# Tuning a nanobody against an Aeromonas leucine-rich repeat protein

The target was a leucine-rich repeat domain-containing protein from Aeromonas, possibly just one domain of it: MPSRSGVEIYSWDVKDITPLESISNLEYLGLQCEFTKAPDFSKLKKLKVLKLFWRPKAKTIFSCDELNLLNIVNYPSENLKELNRMSLLRRLQLTSRKIKSLSGIEELSSLSILDLADCPKLEDLSGIDKCQQIEIVEIENCKRVYDIAILSELKNLKKN

The starting binder was a nanobody of 120 residues: DVQLVESGGGLVQAGGSLRLSCAASGFTISRNDMYWGRQAPGKGREWVSGIYAGAGYTAYASSVKGRFTISRDNAKNTLYLQMNNLKPEDTALYYCAKQERSSGRFSYYWGQGTQVTVSS

This is the structural model for those sequences.
């Protein structure tokens, strides 16, 4: 069954999201609020899809090793090494003022879709060739990424 | 220009069914994450269901799971919400939405909505 129970919290007034811990069957979570209190996200054992406006109290999402889809606004790290436990991740979408490299992407062994937007410090796509299962790459407004020749090394890339 | 036009709302008795449609233009629905939301009188907008591009995932608010089904017809560029076993608390203006890309936040383009009224 592809359907999932889900919650979205898109309200800037919400500061405490610890009550999410009580939703044991939660499979989809969308968060855009300025929370300062959060549960340990790794205890949400059924969580498969996470859309997140980044907040410092969200760090435990990096221990959510069963995610299939991750979409982060303002991804906080300079590389992808914090995602190293997400071996089941099929789609990664992010914006980031901080990311400089795709280092760590080699651990995302199930990654099929990579969508990078508004990453002004990202210097190149080095390492993406380690993810031969990638089928779709979308890059938008990444001003330092001039050369996309490495994408030719992705044997499963779908044509437009 | 992006355009979302909802239809299919109306007045129905509790326990009944309705199928909402959202005709999309200006973009390809199959390439985008699409949503249904609703707003009851005096309340804020509530997420109801989503369908996610490239992965075949669907998700539902707990209040509607098992009763509502989101789907799309890519050839018609149309999103649907099948609503079964309707309850008076489902009364709301129903909107479809496309997620917009934004460097600072998640944001959505919303349609104008279609009214669903469930009488007891």
């Amino acid at each position: 069954m592809p359907s999932r129970s889900g919650v979205e919290i898109y309200s800037w007034d919400v500061k405490d999201i610890t009550p999410l811990e009580s939703i044991s069957n939660l499979e989809y979570l969308g968060l855009q609020c300025e929370f300062t209190k959060a549960p340990d996200f790794s205890k949400l054992k059924k969580l498969k899809v996470l859309k997140l406006f980044w907040r410092p109290k969200a760090k435990t999402i990096f221990s959510c090793d069963e995610l299939n889809l991750l979409n982060i606004v303002n991804y906080p790290s300079e590389n992808l090494k914090e995602l190293n436990r997400m071996s089941l991740l099929r789609r990664l979408q992010l914006t980031s003022r901080k990311i400089k490299s795709l280092s760590g992407i080699e651990e995302l062994s199930s990654l099929s879709i990579l969508d990078l937007a508004d990453c002004p410090k990202l210097e190149d796509l080095s390492g993406i060739d380690k993810c031969q299962q990638i089928e779709i790459v979308e890059i938008e407004n990444c001003k330092r990424v001039y050369d996309i020749a490495i994408l030719s090394e992705l044997k499963n890339l779908k044509k437009n | 220009d992006v355009q979302l036009v909802e239809s299919g709302g109306g007045l129905v008795q509790a326990g009944g069914s309705l199928r909402l449609s959202c005709a999309a233009s200006g973009f390809t629905i199959s390439r985008n994450d699409m949503y249904w939301g609703r707003q009851a009188p005096g309340k804020g907008r509530e997420w109801v269901s989503g369908i996610y591009a490239g992965a075949g995932y669907t998700a539902y608010a707990s209040s509607v799971k098992g009763r509502f089904t989101i789907s799309r017809d890519n050839a018609k560029n149309t999103l649907y919400l099948q609503m079964n076993n309707l309850k008076p608390e489902d009364t709301a203006l129903y909107y479809c939405a496309k997620q917009e890309r934004s460097s600072g936040r998640f944001s959505y383009y919303w349609g104008q909505g279609t009214q669903v009224t469930v009488s007891s």

The site lay mostly on the target's strands, where aromatic and aliphatic residues (Tyr10, Tyr28, Val49, Phe53, Leu69) mingled with charged ones (Glu8, Lys51, Arg91, Asp115, Glu138, Glu140). Numbering is sequential along each chain and follows no antibody scheme.

All structures and outcomes here were computed, and none was measured in a lab. Each variant was compared with the reference, meaning the best design up to that point.

## 1. Q99E

Gln99, in the binder's CDR3, hydrogen-bonded to target Lys51. Changing it to glutamate was predicted to be neutral. Glu99 formed a salt bridge with the same lysine, but the cost of desolvating a charge, or contacts lost at target Arg4, may have offset it.

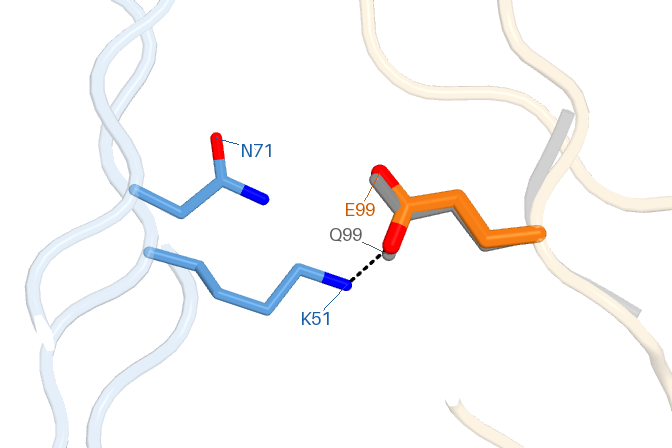
Q99E, with the old side chain in gray, the new one in orange, and target Lys51 and Asn71 in blue. Dashes in these pictures mark polar contacts in a single prediction; only those that persist from model to model count as bonds in the text.

## 2. S103V

Ser103 of CDR3 rested against target Asp118. The valine variant underperformed in silico. Val103 still touched Asp118, while elsewhere the binder gained a contact with target Lys48 and lost some with Glu8 and Arg4. Valine's branching close to the backbone may have suited the loop poorly.

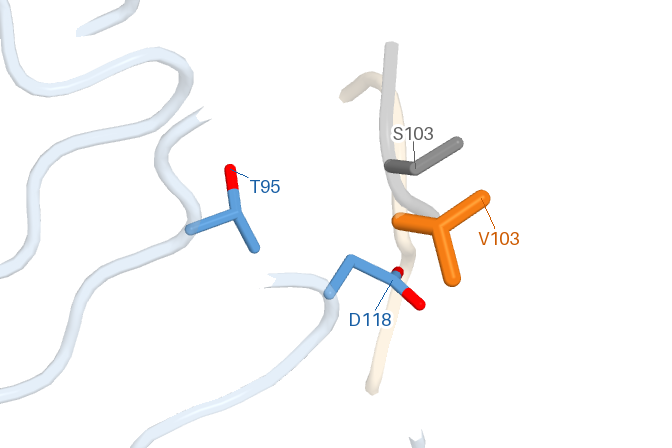
S103V beside target Thr95 and Asp118.

## 3. Q99Y

Tyrosine next replaced binder Gln99, the hydrogen-bond partner of target Lys51. This was predicted to impair binding severely. The complex could not be modelled with confidence, so a ring too bulky for the space is only a possible explanation.

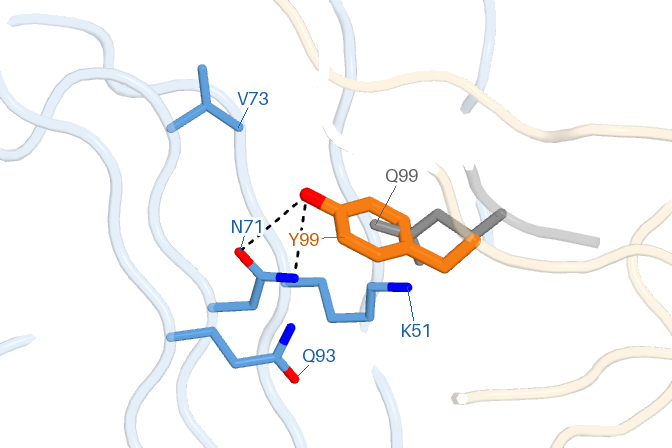
Q99Y with target Lys51, Asn71, Val73 and Gln93.

## 4. R101N

Arg101 in CDR3 formed salt bridges with target Asp115 and Glu140. With asparagine there, the design was far inferior by the score. No reliable binding arrangement emerged. A short, neutral side chain presumably could neither reach this acidic patch nor balance its charge.

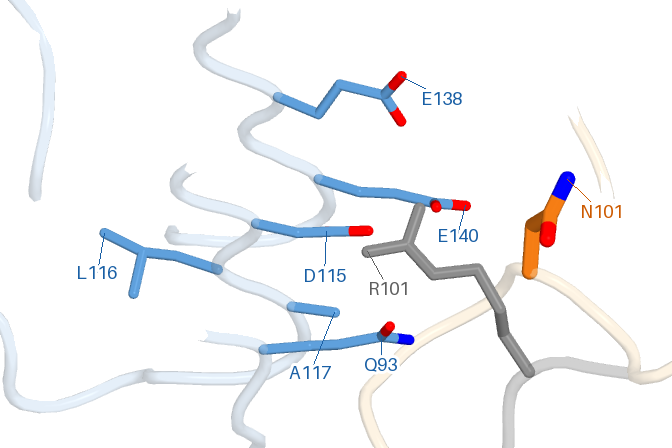
R101N laid onto the reference's pose, near target Asp115, Glu138 and Glu140.

## 5. A55I

Ala55 in CDR2 had no consistent contact with the target. Isoleucine was predicted to improve binding, and this variant became the reference. Ile55 nestled against target Leu69 and Arg90, with a backbone hydrogen bond to the latter, and binder Lys65 picked up target Ser3. The larger side chain probably covered nonpolar surface beyond alanine's reach.

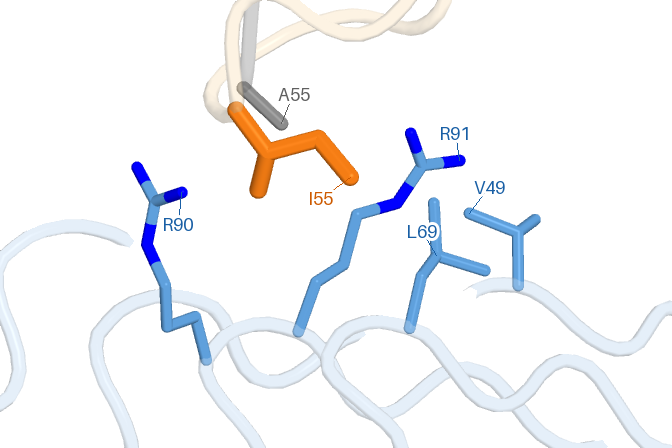
A55I among target Val49, Leu69, Arg90 and Arg91.

## 6. F106V

Phe106 of CDR3 sat among target Tyr10, Gln32, Lys51, Leu52, Phe53, Asn71 and Val73, with a backbone hydrogen bond to Gln32. Valine was predicted to be highly deleterious. It touched only Gln32, and binder Trp47 and Tyr108 lost hydrogen bonds. New contacts elsewhere apparently could not make up for a largely vacated pocket.

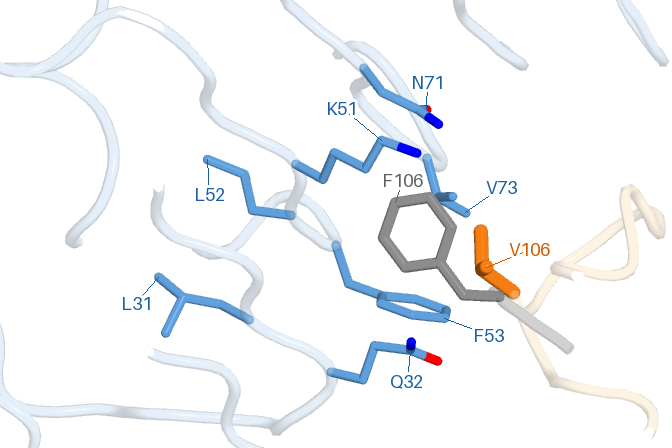
F106V with target Gln32, Lys51, Phe53 and Val73.

## 7. Y108G

Tyr108 in CDR3 leaned on target Tyr10 and hydrogen-bonded to both it and Lys51. The glycine variant underperformed badly in silico. Gly108 made no lasting contact, and hydrogen bonds to target Glu8 and Tyr28 also vanished, although binder Asp33 gained a salt bridge to target Lys51. Removing the side chain likely left a gap and loosened the loop.

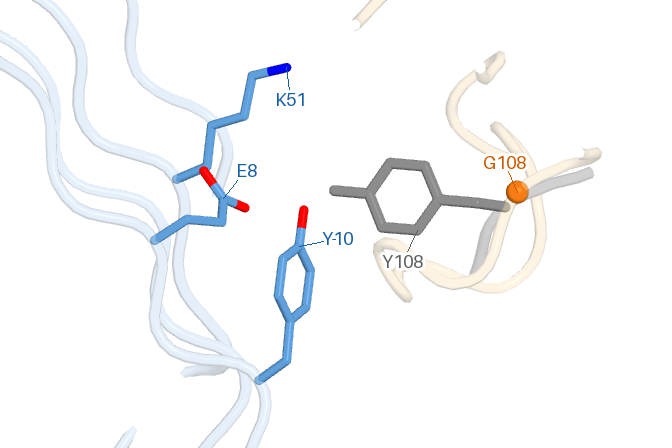
Y108G opposite target Glu8, Tyr10 and Lys51.

## 8. R31L

In CDR1, Arg31 made a salt bridge with target Glu138 and a hydrogen bond to Asn160. Substituting leucine was predicted to weaken binding. Leu31 found no stable partner, which suggests that this polar spot favored a long, positively charged side chain.

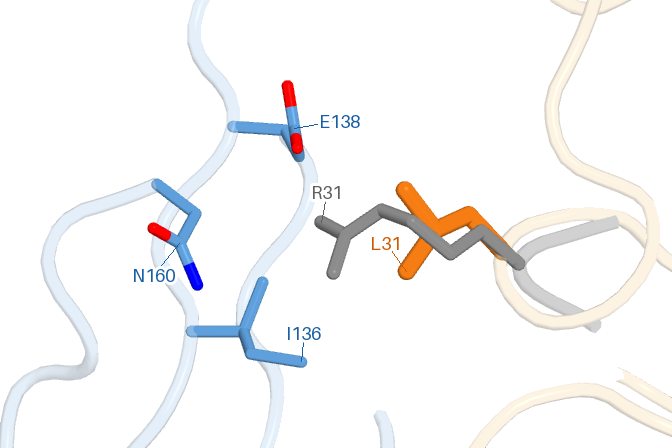
R31L near target Ile136, Glu138 and Asn160.

## 9. Y52S

Tyr52 of CDR2 lay against target Tyr28 and hydrogen-bonded to it. By the score, serine was far inferior. It only grazed target Leu69 and Arg91, while the binder's Ala53 lost its backbone hydrogen bond to Arg91 and its Ile55 lost touch with Leu69. The ring seems to have filled space and supported its neighbors.

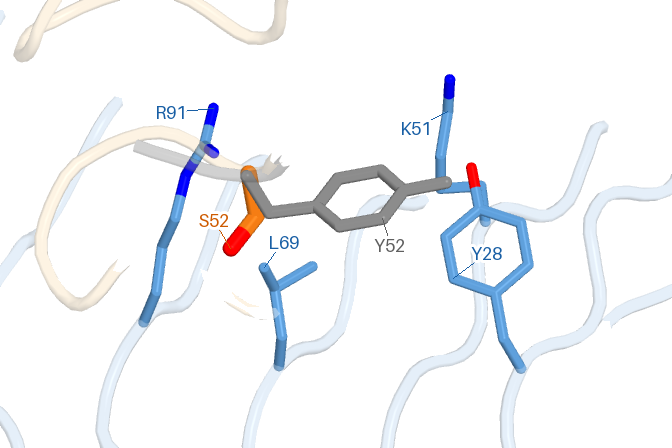
Y52S with target Tyr28, Lys51, Leu69 and Arg91.

## 10. Y35L

Tyr35 in CDR1 offered a hydrogen bond to target Lys51. Leucine left predicted binding essentially unchanged, and the reference stayed. Leu35 had no persistent target contact, so the bond looked dispensable, perhaps because other binder residues also engaged that lysine.

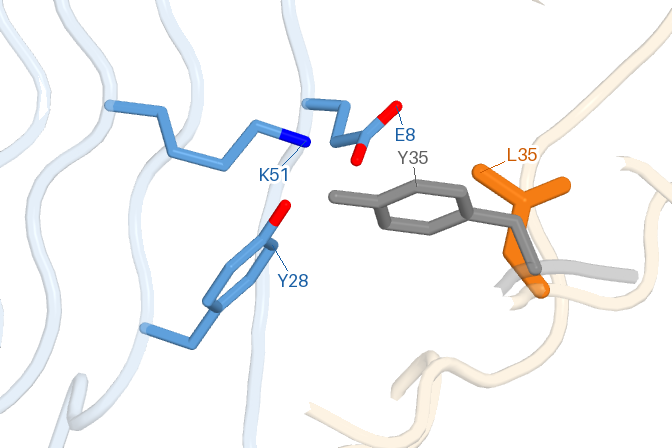
Y35L near target Glu8, Tyr28 and Lys51.

## 11. I55Y

Binder Ile55, seated against target Leu69 and Arg90, was changed to tyrosine. The mutation was predicted to weaken binding sharply. Tyr55 touched target Arg90 and Ile113 and hydrogen-bonded to the Arg90 backbone, but gave up Leu69. A contact with target Val49 and a hydrogen bond to Glu8 went too. An aliphatic side chain probably fitted here better than a long, flat ring.

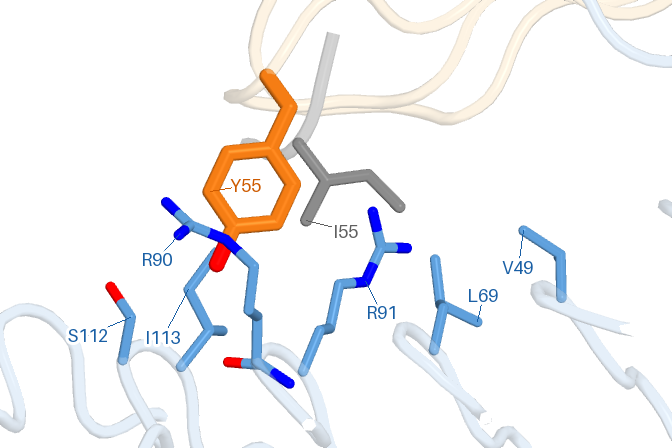
I55Y among target Val49, Leu69, Arg90 and Ile113.

## 12. Y108R

Arginine took the place of binder Tyr108, which hydrogen-bonded to target Tyr10 and Lys51. The variant outperformed the reference in silico by a wide margin and replaced it, carrying A55I+Y108R forward.

Arg108 formed a salt bridge with target Glu8. Target Lys51 lost its bond to binder Gln99 but gained a salt bridge with binder Asp33 and contact with binder Tyr52, which stopped hydrogen-bonding to target Tyr28. Better charge pairing across this region is the likely reason for the gain.

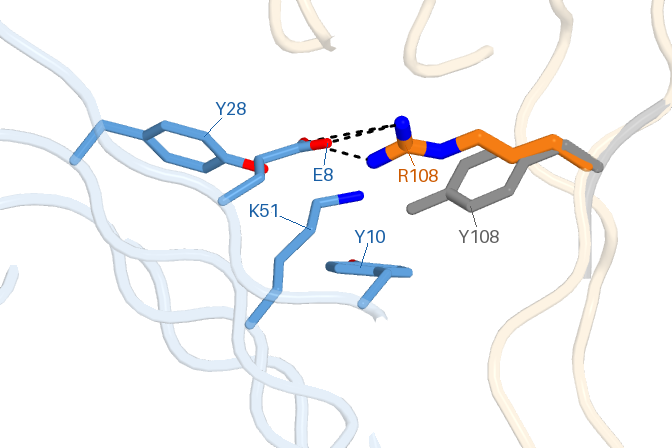
Y108R with target Glu8, Tyr10, Tyr28 and Lys51.

## 13. Y52F

Binder Tyr52 now touched target Tyr28 and Lys51 without a hydrogen bond. Removing its hydroxyl was predicted to strengthen binding, and Y52F joined the reference. Phe52 kept both contacts and added target Val49 and Leu69. A plain ring plausibly settled into this nonpolar patch more easily than one bearing an unpaired polar group.

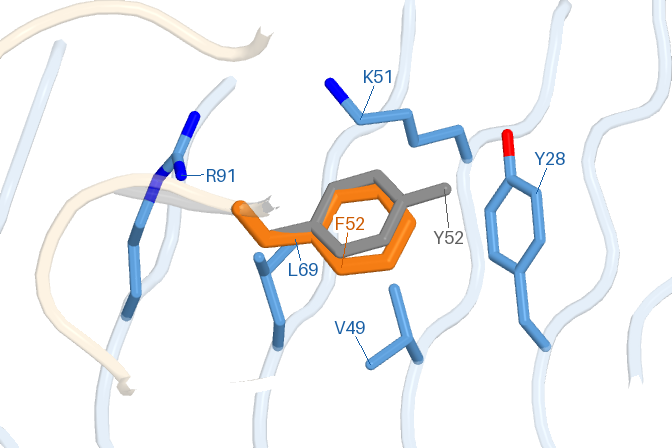
Y52F among target Tyr28, Val49, Lys51 and Leu69.

## 14. S103N

Binder Ser103, still against target Asp118, became asparagine. The variant was level with the reference by the score and was not kept. Asn103 merely brushed Asp118, suggesting that this contact contributed little.

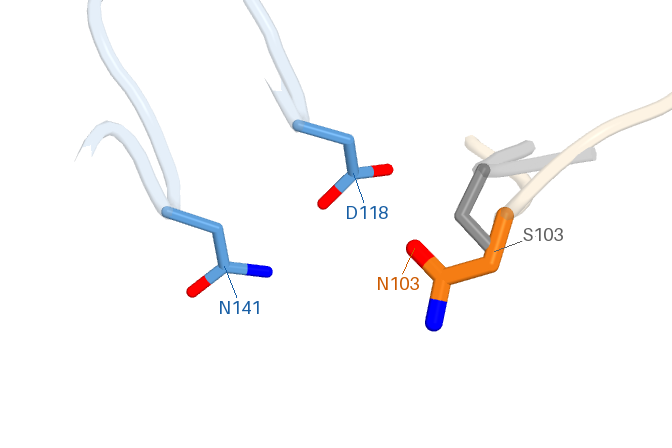
S103N beside target Asp118 and Asn141.

## 15. T58S

Thr58 in CDR2 made only glancing contact with target Pro2 and Arg4. Serine was predicted to be neutral, leaving the reference in place. Ser58 just skimmed Arg4, and the missing methyl group had probably done little at the interface.

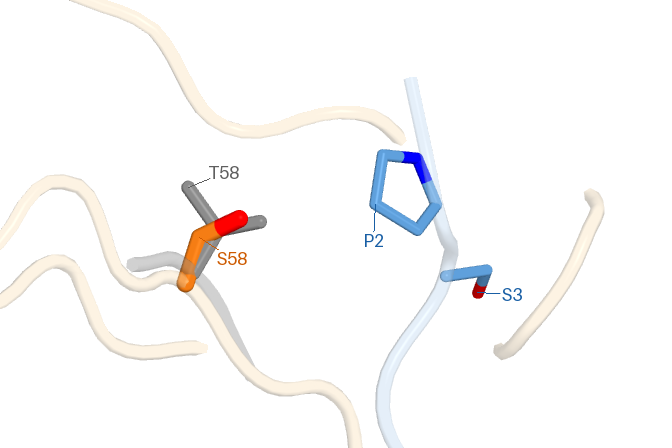
T58S near target Pro2 and Ser3.

## 16. A59E

Ala59 of CDR2 was tucked against target Tyr28. Glutamate was predicted to be strongly deleterious. The variant had no trustworthy placement on the target, so its contacts could not be read. A larger, charged group may have been hard to bury there.

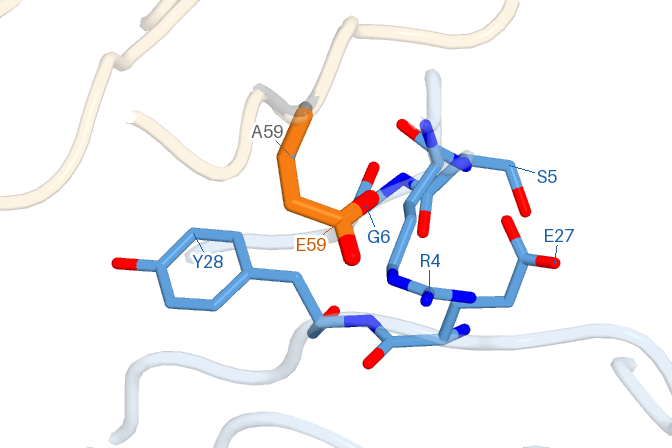
A59E laid onto the reference's pose, near target Arg4, Glu27 and Tyr28.

## 17. F106R

Binder Phe106, in the pocket lined by target Tyr10, Gln32, Phe53 and their neighbors, was exchanged for arginine. This was predicted to impair binding greatly. Arg106 touched only Phe53, which binder Arg105 no longer reached. Taken with the valine result, this suggests that the pocket needed both bulk and nonpolar character.

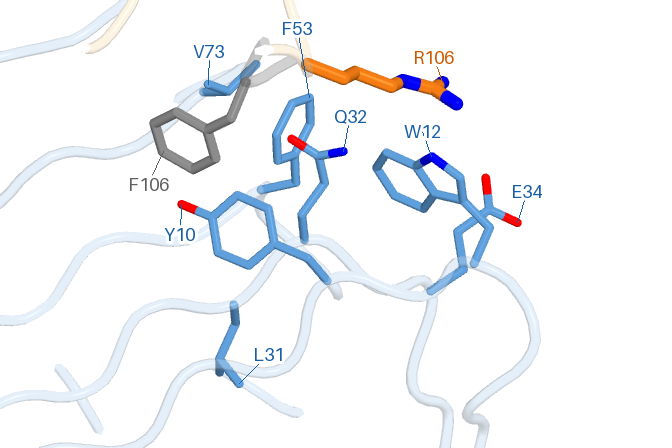
F106R with target Tyr10, Trp12, Gln32 and Phe53.

## 18. S103Y

Tyrosine replaced binder Ser103 next to target Asp118. In silico, the variant performed on a par with the reference and was not carried forward. Tyr103 kept the Asp118 contact. Since a ring was tolerated, size alone is unlikely to explain valine's result here.

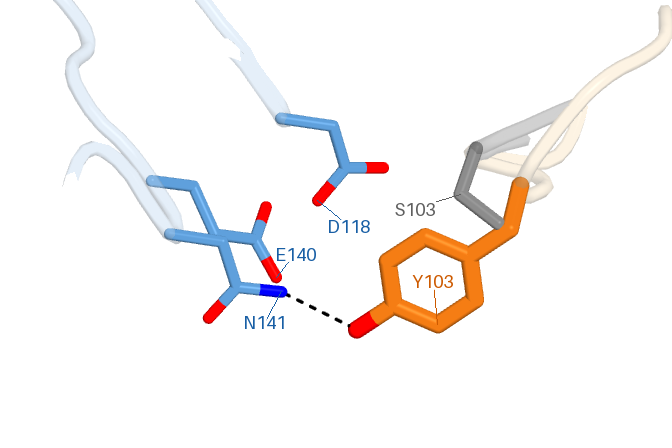
S103Y beside target Asp118, Glu140 and Asn141.

## The final design and what the target wants

The best design was Y52F+A55I+Y108R: DVQLVESGGGLVQAGGSLRLSCAASGFTISRNDMYWGRQAPGKGREWVSGIFAGIGYTAYASSVKGRFTISRDNAKNTLYLQMNNLKPEDTALYYCAKQERSSGRFSRYWGQGTQVTVSS

It was far superior to the start by the score, and its interface was modelled with confidence.

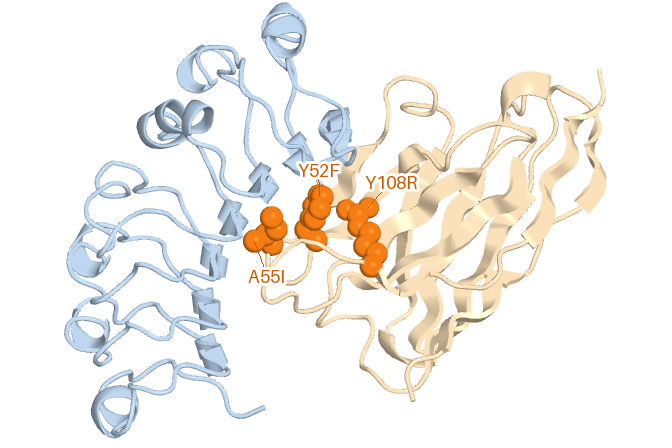
The final complex, with the target in pale blue, the binder in pale orange and the side chains of Y52F+A55I+Y108R as orange spheres.

The predictions favored well-fitted nonpolar side chains at three binder positions: phenylalanine at 106 in the pocket around target Phe53, phenylalanine at 52 against target Tyr28 and Val49, and isoleucine at 55 on target Leu69 and Arg90. They also favored binder arginines facing the target's acidic residues, with Arg108 at Glu8, Arg101 at Asp115 and Glu140, and Arg31 at Glu138.

Binder positions 35, 58 and 103 looked more forgiving, apart from valine at 103, and position 99 accepted glutamine or glutamate. The predictions argued against shrinking the rings at 52 and 106, giving up those arginines, placing tyrosine at 55 or 99, and introducing glutamate at 59 or arginine at 106.